The target is L-rhamnose mutarotase from Lentisphaerota, an enzyme that interconverts the alpha and beta forms of rhamnose. The site is a largely helical surface, rich in charged residues and bordered by loops.

Target sequence: MIRKAFYMEIQPGRIAEYTRVHNPIPEELAAIIKRHGVHNYSIFHHPGTNAMFGYMEIESEEEFAKIGSYECCHKWWKQMTENLVCAAPGADKAKEEEMNEVFHLD

Starting antibody Fv: VH: EVQLVQSGAEVKKPGESLKISCQAFGYTSTSGLLEWIRQMPGQGLEWIGLIASSKGDANYNENFKGQATLSADKSSSTAYLQWSSLKASDTAMYFCAREVYSKDGSTILDYWGQGTMVTVSS VL: DVVMTQTPLSLPVTPGEPASISCTSGQSSLHSDVNTYLHWYLQKPGQSPKLLIYKVSNRASGVPDRFSGSGSGTDFTLKISRVEAEDVGVYFCSQILGTPTTFGQGTKLEIK

Co-folded model of the target and the binder:
Amino acid sequence: MIRKAFYMEIQPGRIAEYTRVHNPIPEELAAIIKRHGVHNYSIFHHPGTNAMFGYMEIESEEEFAKIGSYECCHKWWKQMTENLVCAAPGADKAKEEEMNEVFHLD
Amino acid sequence: EVQLVQSGAEVKKPGESLKISCQAFGYTSTSGLLEWIRQMPGQGLEWIGLIASSKGDANYNENFKGQATLSADKSSSTAYLQWSSLKASDTAMYFCAREVYSKDGSTILDYWGQGTMVTVSS
Amino acid sequence: DVVMTQTPLSLPVTPGEPASISCTSGQSSLHSDVNTYLHWYLQKPGQSPKLLIYKVSNRASGVPDRFSGSGSGTDFTLKISRVEAEDVGVYFCSQILGTPTTFGQGTKLEIK
Repeated sequence: MIRKAFYMEIQPGRIAEYTRVHNPIPEELAAIIKRHGVHNYSIFHHPGTNAMFGYMEIESEEEFAKIGSYECCHKWWKQMTENLVCAAPGADKAKEEEMNEVFHLD
Repeated sequence: EVQLVQSGAEVKKPGESLKISCQAFGYTSTSGLLEWIRQMPGQGLEWIGLIASSKGDANYNENFKGQATLSADKSSSTAYLQWSSLKASDTAMYFCAREVYSKDGSTILDYWGQGTMVTVSS
Repeated sequence: DVVMTQTPLSLPVTPGEPASISCTSGQSSLHSDVNTYLHWYLQKPGQSPKLLIYKVSNRASGVPDRFSGSGSGTDFTLKISRVEAEDVGVYFCSQILGTPTTFGQGTKLEIK
């Protein structure tokens, strides 16, 4: 399993709506994510800074990349631009920054 | 009760195309993936591909890219398998199957269509 | 692609006797928890496959308790404690994590 973490920012006042639409996520989206080998997927909010941290475990990079071929995933990412900080106006997906693992204990 | 009903058996000549349907009944929303699987006479199961509920959102067996095309019409709850330029070796029973993610953490093929026999002969 | 290997491919059984079918994956389909995408299907003569066992060991609805599944890592087993005439058909193991979905070659169970 490959561990992945990423950083995002929530727009001021949007955490409640973000939380609402993720609990639960659409069933088709969940099926795609699980079919392509994503496990233990959590997103954490730091209230003091509005930092957002995603953590997931994937079976392989190749299989994970296939998630990007689905229109429903792109529609979901576009919808999330209403809640998350984007790199530019009119972006199709929120700004995400990959994080480096500095420690792991089994 | 969930049910998948496929179109009827077809007899084709080499070089012809195929379009078979799989219509879903008995649930209130589309909630997963649909798989297409074939079984040549007397042989095992061979995965063709899967589709999520919109056109062009499919993943295919590498052996069938360029031949198989999956599509779906959400308004009629119907999915389609199209096959171009059939060969005698494409003679098989073709199945659709519903794939669901359950709260038990599994992805399963819980309901299968009855199958569509396709015979390709001169 | 994950290659699934079943043994035996042909299984003649006397009614009332036990049967056992083995399935080995070319890669582990297990994570560190017990949730796996390893399933068993039964295709009775003239029918489409039907789910028999899911997540290694869970019986699907309506499946008699004479059917059981076990295994871990790359090695999985389907057992029938006492074979009945209605159990005739082809048994497939499958792995459905990632693409493609892969199936074992099938085990044809027959009454001898």

All structures and binding outcomes here are computed, and none has been tested experimentally. Numbering is sequential along each chain. Binder residues are labelled heavy or light, and unlabelled residues are the target's.

Initially, heavy E35 and heavy E99 form salt bridges with R35, which CDR-L3 also contacts, while CDR-H2 lies against E28, Y70 and E71. Each design mutates the incumbent, meaning the best design so far.

## Design 1

For the heavy D57E, light Y37L variant, predicted affinity falls relative to the start. The longer glutamate in CDR-H2 still hydrogen bonds to the E71 backbone and sits near that residue's negative charge, but stops packing against it. In CDR-L1, leucine loses tyrosine's contact with H39. Either mutation could be responsible.

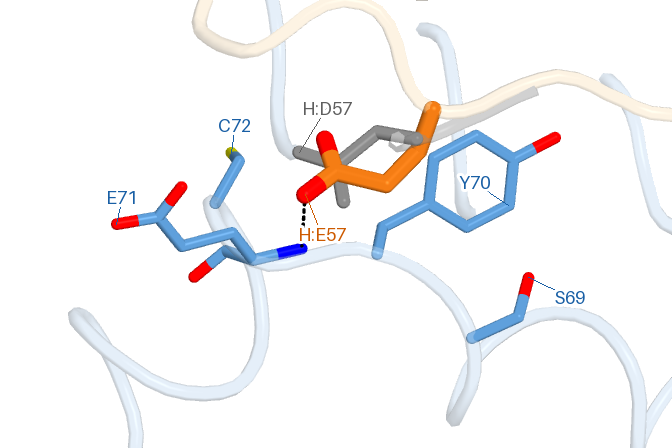
Heavy D57E near target Y70 and E71, with the old side chain gray, the new one orange and target residues blue. Only one of the repeated predictions is pictured each time, with dashes for its possible hydrogen bonds; the discussion ignores those that don't recur across predictions.

## Design 2

The heavy L33Y and heavy A52D substitutions sharply reduce predicted affinity. Heavy L33 normally rests against A31, I32 and R35, and heavy A52 against E28 and Y70. The variant cannot be placed reliably, so crowding by tyrosine and repulsion between aspartate and E28 are only plausible explanations.

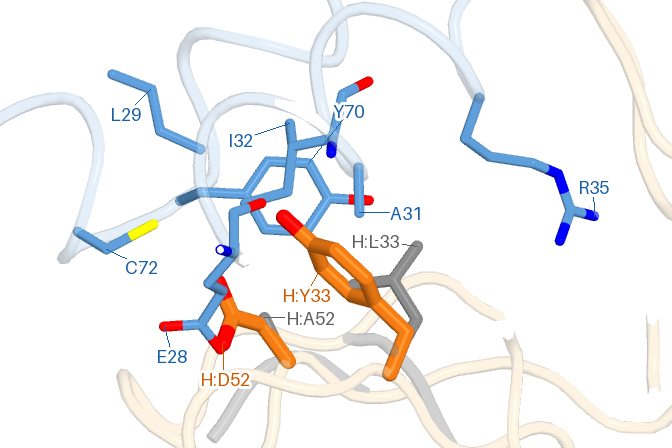
Heavy L33Y and heavy A52D laid onto the earlier pose, near target E28, I32, R35 and Y70.

## Design 3

With heavy S31P and light Y37K, the binder is expected to bind less avidly. Packing of heavy S31 on E27 and light Y37 on H39 dwindles to glancing contact. Lysine could in principle pair with nearby E59, but no salt bridge appears.

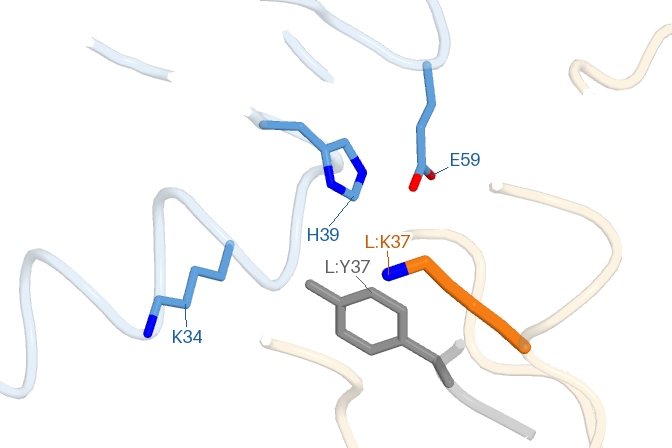
Light Y37K beside target K34, H39 and E59.

## Design 4

With heavy G32S and heavy S102R included, the binder is predicted to outbind the incumbent. The CDR-H1 glycine only brushes E28 and A31, and neither new residue touches the target consistently, so the contacts don't explain the gain. Both mutations carry forward.

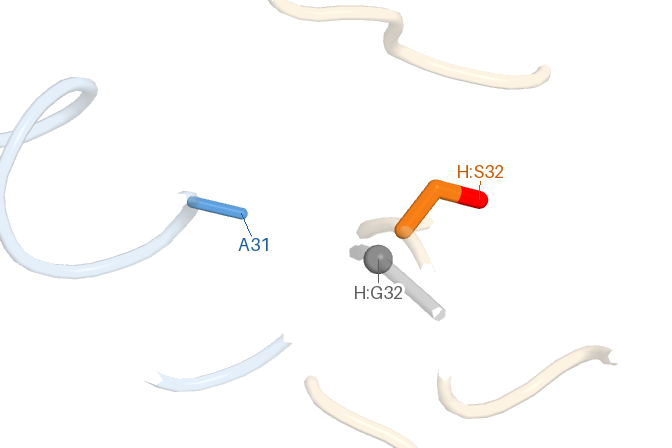
Heavy G32S beside target A31.

## Design 5

With heavy T30A and heavy L50Q, the modelled association seems to deteriorate badly. Heavy position 30 grazes E28 either way. In CDR-H2, glutamine trades leucine's packing on R35 and Y70 for a hydrogen bond to Y70, perhaps a poor exchange for nonpolar cover beside the salt bridges. Light T99 also loses a hydrogen bond to E63.

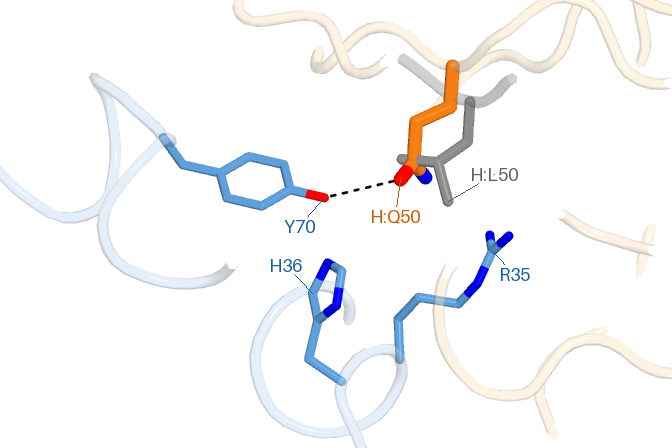
Heavy L50Q among target R35, H36 and Y70.

## Design 6

The heavy T30K, heavy D57V variant is a much worse predicted binder than the incumbent. The lysine finds no steady partner. Heavy D57 packs against Y70 and E71 and hydrogen bonds to the backbone of E71 and C72, whereas valine just leans on S69. Its nonpolar side chain cannot accept those bonds, a likely cost.

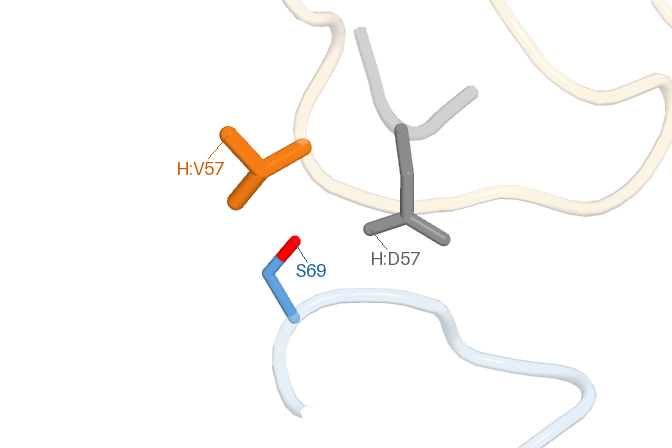
Heavy D57V near target S69, with the old binder laid onto the new pose.

## Design 7

For the heavy D57S, light T99R variant, computed affinity drops steeply. Serine keeps the bond to the E71 backbone but loses the one to C72. In CDR-L3, arginine gives up threonine's hydrogen bonds to E63 and K66, bonding instead to R35 through its backbone. Either loss may matter.

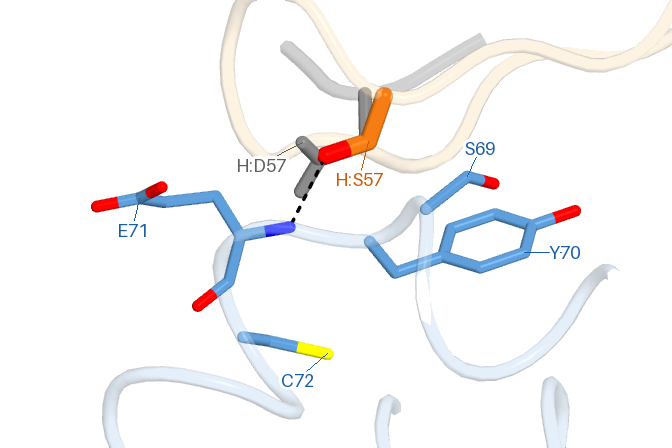
Heavy D57S beside target Y70, E71 and C72.

## Design 8

The heavy K55Y and light G98D substitutions enhance predicted affinity. In CDR-H2, the lysine sits close to the equally positive K75. Tyrosine removes that repulsion and packs against K75 as well as E71 and C72. The CDR-L3 aspartate meets E63 despite their shared charge, and loses glycine's backbone-to-backbone bond with R35. Light Y37 also gains hydrogen bonds to K34 and H39. Heavy Y55 is the more intuitive explanation, but it is never tested alone. Both mutations carry forward.

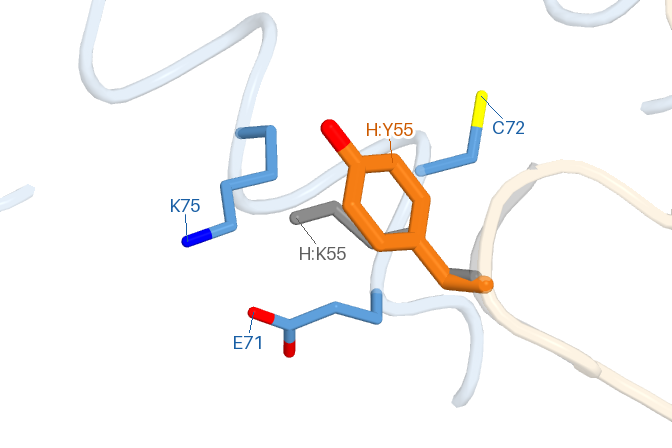
Heavy K55Y beside target E71, C72 and K75.

## Design 9

With heavy T30R and heavy A52R, the binder is expected to bind far less avidly. Heavy T30 only skims E28, while heavy A52 is tucked against E28 and I32. No dependable pose emerges. With aspartate also faring poorly, heavy position 52 may have little spare room, though neither mutation is isolated.

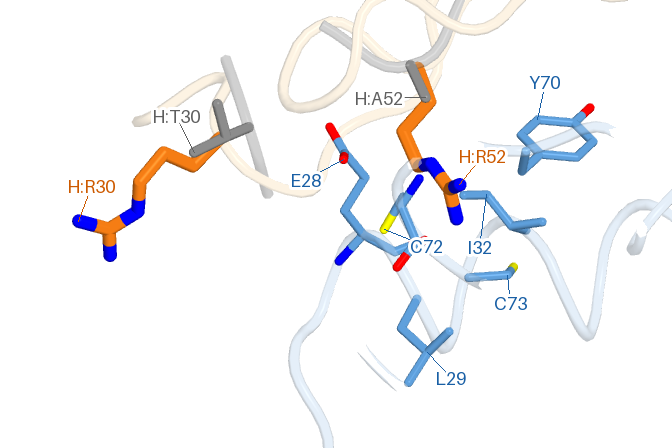
Heavy A52R and heavy T30R laid onto the earlier pose, near target E28, I32 and Y70.

## Design 10

Carrying heavy Y101K and light T101Y, the binder is predicted to underperform the incumbent by a wide margin. In the incumbent, heavy Y101 in CDR-H3 touches A30, and light T101 hydrogen bonds to R35. The new geometry is uncertain, but losing aromatic packing or crowding R35 could be the cause.

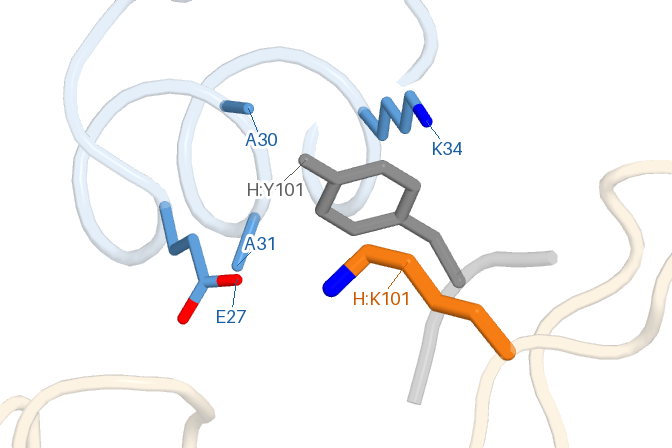
Heavy Y101K near target A30, A31 and K34.

## Design 11

With heavy G105A and light T99S, the computed association seems to weaken greatly. Heavy position 105 hardly reaches K34 either way. Serine keeps threonine's backbone bond to E63 but loses the side-chain bonds to E63 and K66 and the packing on R35. Since both have a hydroxyl, threonine's methyl group may be what holds it in position.

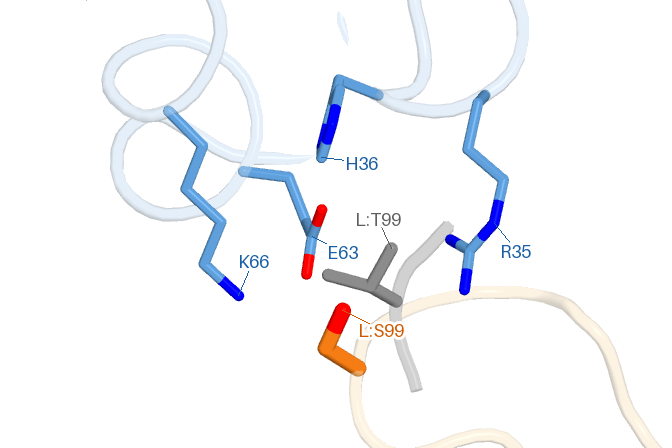
Light T99S among target R35, E63 and K66.

## Design 12

The heavy D57P, heavy Y101R variant is modelled as a far worse binder than the incumbent. It has no trustworthy pose to inspect. Proline lacks the carboxylate that engages the E71 and C72 backbone and may distort CDR-H2, while arginine replaces the ring against A30 with a flexible, charged side chain.

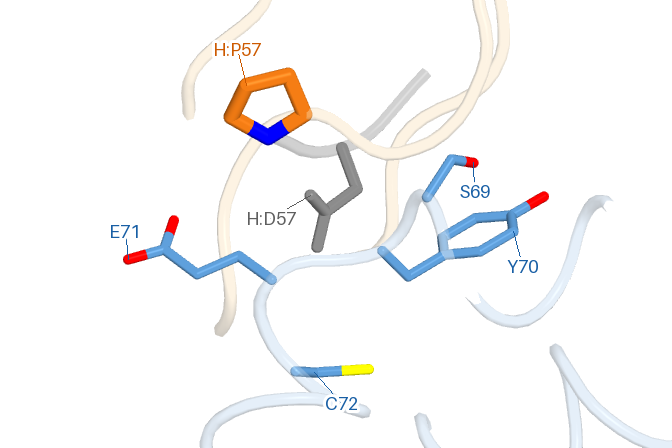
Heavy D57P beside target Y70, E71 and C72.

## Design 13

For the heavy T30S, heavy S54A variant, predicted affinity falls. Heavy position 30 remains at the fringe of E28. Alanine at heavy position 54 keeps the backbone bond to E28 but loses the hydroxyl's bond, a plausible cost. Light Y37 and light T99 also shed contacts.

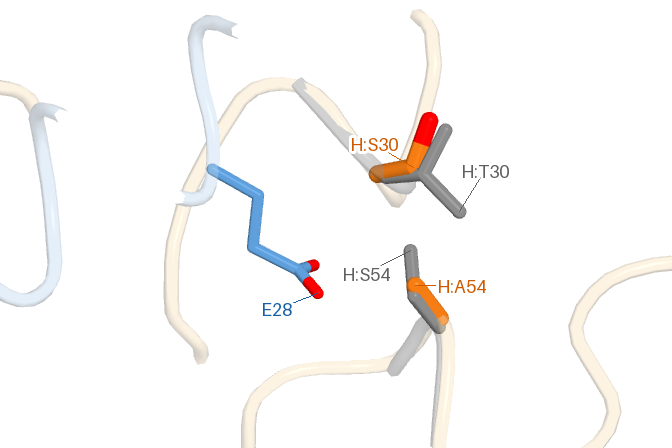
Heavy S54A and heavy T30S near target E28.

## Design 14

Together, heavy Y101W and light Y37L are about neutral for predicted affinity. Tryptophan rests on K34 instead of A30, and leucine abandons the contacts of light Y37 with K34 and H39. Either those contacts are dispensable or the larger ring compensates. The incumbent stays.

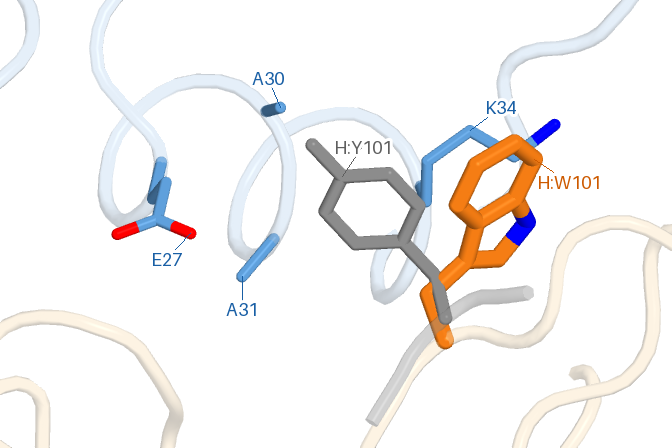
Heavy Y101W near target A30, A31 and K34.

## Design 15

With heavy S29F and heavy S53T, the binder is expected to bind more avidly. Heavy position 29 has no lasting target contact either way, and threonine keeps serine's backbone bond to E28. Nearby, heavy S31 gains a hydrogen bond to E27 and heavy A52 regains Y70, although heavy D57 loses its E71 packing and C72 bond. The benefit may be indirect, through loop shape. Both mutations carry forward.

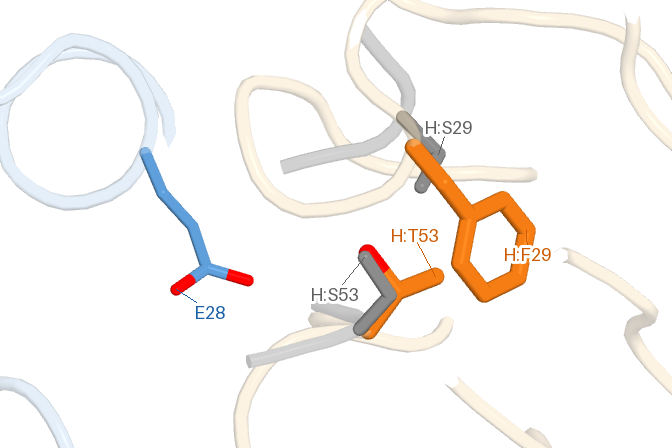
Heavy S53T and heavy S29F with target E28.

## Design 16

With light L97M and light P100E included, the binder is predicted to fall far short of the incumbent. Methionine loses leucine's packing on E59, while light position 100 only brushes R35 before and after. Replacing proline may loosen CDR-L3, whose light D98 now lies near the similarly negative E59.

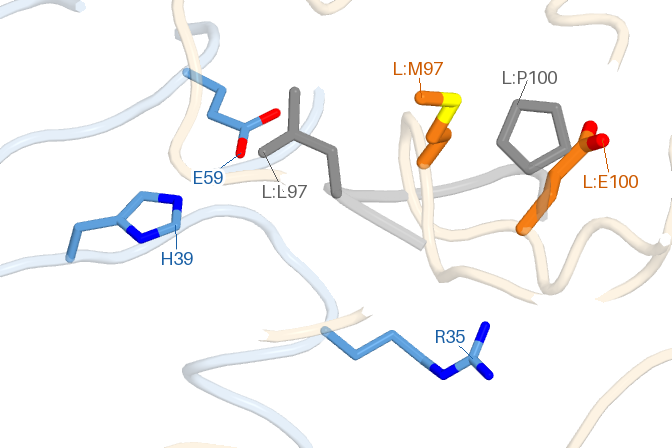
Light L97M and light P100E near target R35, H39 and E59.

## Design 17

With heavy N59Y and heavy Y101R, the modelled association seems to deteriorate severely. In the incumbent, heavy N59 touches H36 and hydrogen bonds to Y70, and heavy Y101 rests on K34. The variant's placement is unreliable, but tyrosine may be too bulky at the first site, and arginine may repel K34 at the second.

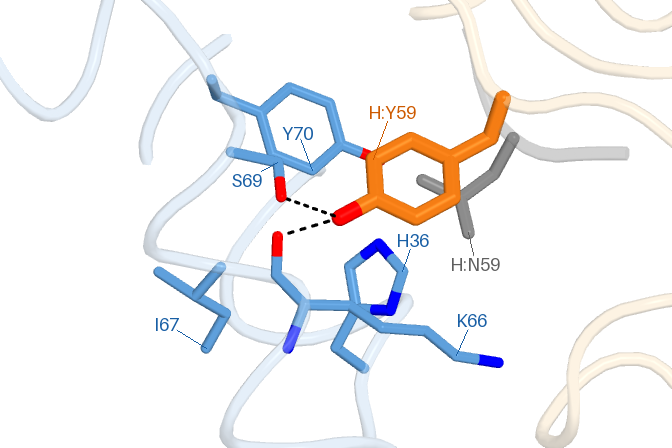
Heavy N59Y among target H36, K66 and Y70.

## What the target wants

The overall best is design 15, predicted to bind far better than the start. It carries heavy S29F, heavy G32S, heavy S53T, heavy K55Y, heavy S102R and light G98D.

Final sequence: VH: EVQLVQSGAEVKKPGESLKISCQAFGYTFTSSLLEWIRQMPGQGLEWIGLIATSYGDANYNENFKGQATLSADKSSSTAYLQWSSLKASDTAMYFCAREVYRKDGSTILDYWGQGTMVTVSS VL: DVVMTQTPLSLPVTPGEPASISCTSGQSSLHSDVNTYLHWYLQKPGQSPKLLIYKVSNRASGVPDRFSGSGSGTDFTLKISRVEAEDVGVYFCSQILDTPTTFGQGTKLEIK

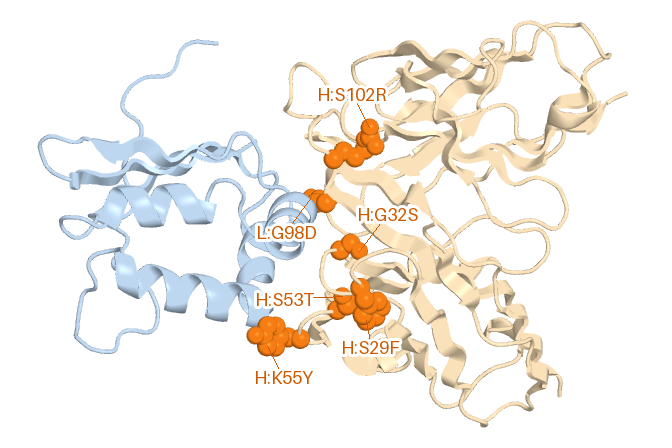
The final complex, with the target pale blue, the binder pale orange and side chains that differ from the start as orange spheres.

Because mutations come in pairs, preferences at single positions are inferences. The predictions favor keeping R35 enclosed, with acids at heavy E35 and heavy E99, aliphatic side chains at heavy L33, heavy L50 and light I96, and a small hydroxyl-bearing residue at light T101.

Around that core, they favor threonine at light position 99 for E63 and K66, a small heavy A52, and a hydroxyl at heavy S54 for E28. Along the stretch from Y70 to K75, they prefer an aromatic heavy Y55, a short carboxylate at heavy D57 and an amide at heavy N59. Heavy position 101 appears to want an aromatic ring.

The predictions argue against positive charge facing K34 or K75, bulk or charge at heavy position 52, crowding around R35, and replacing light L97 and light P100 together. Even conservative swaps at heavy D57 or light T99 appear only in designs predicted to bind more weakly.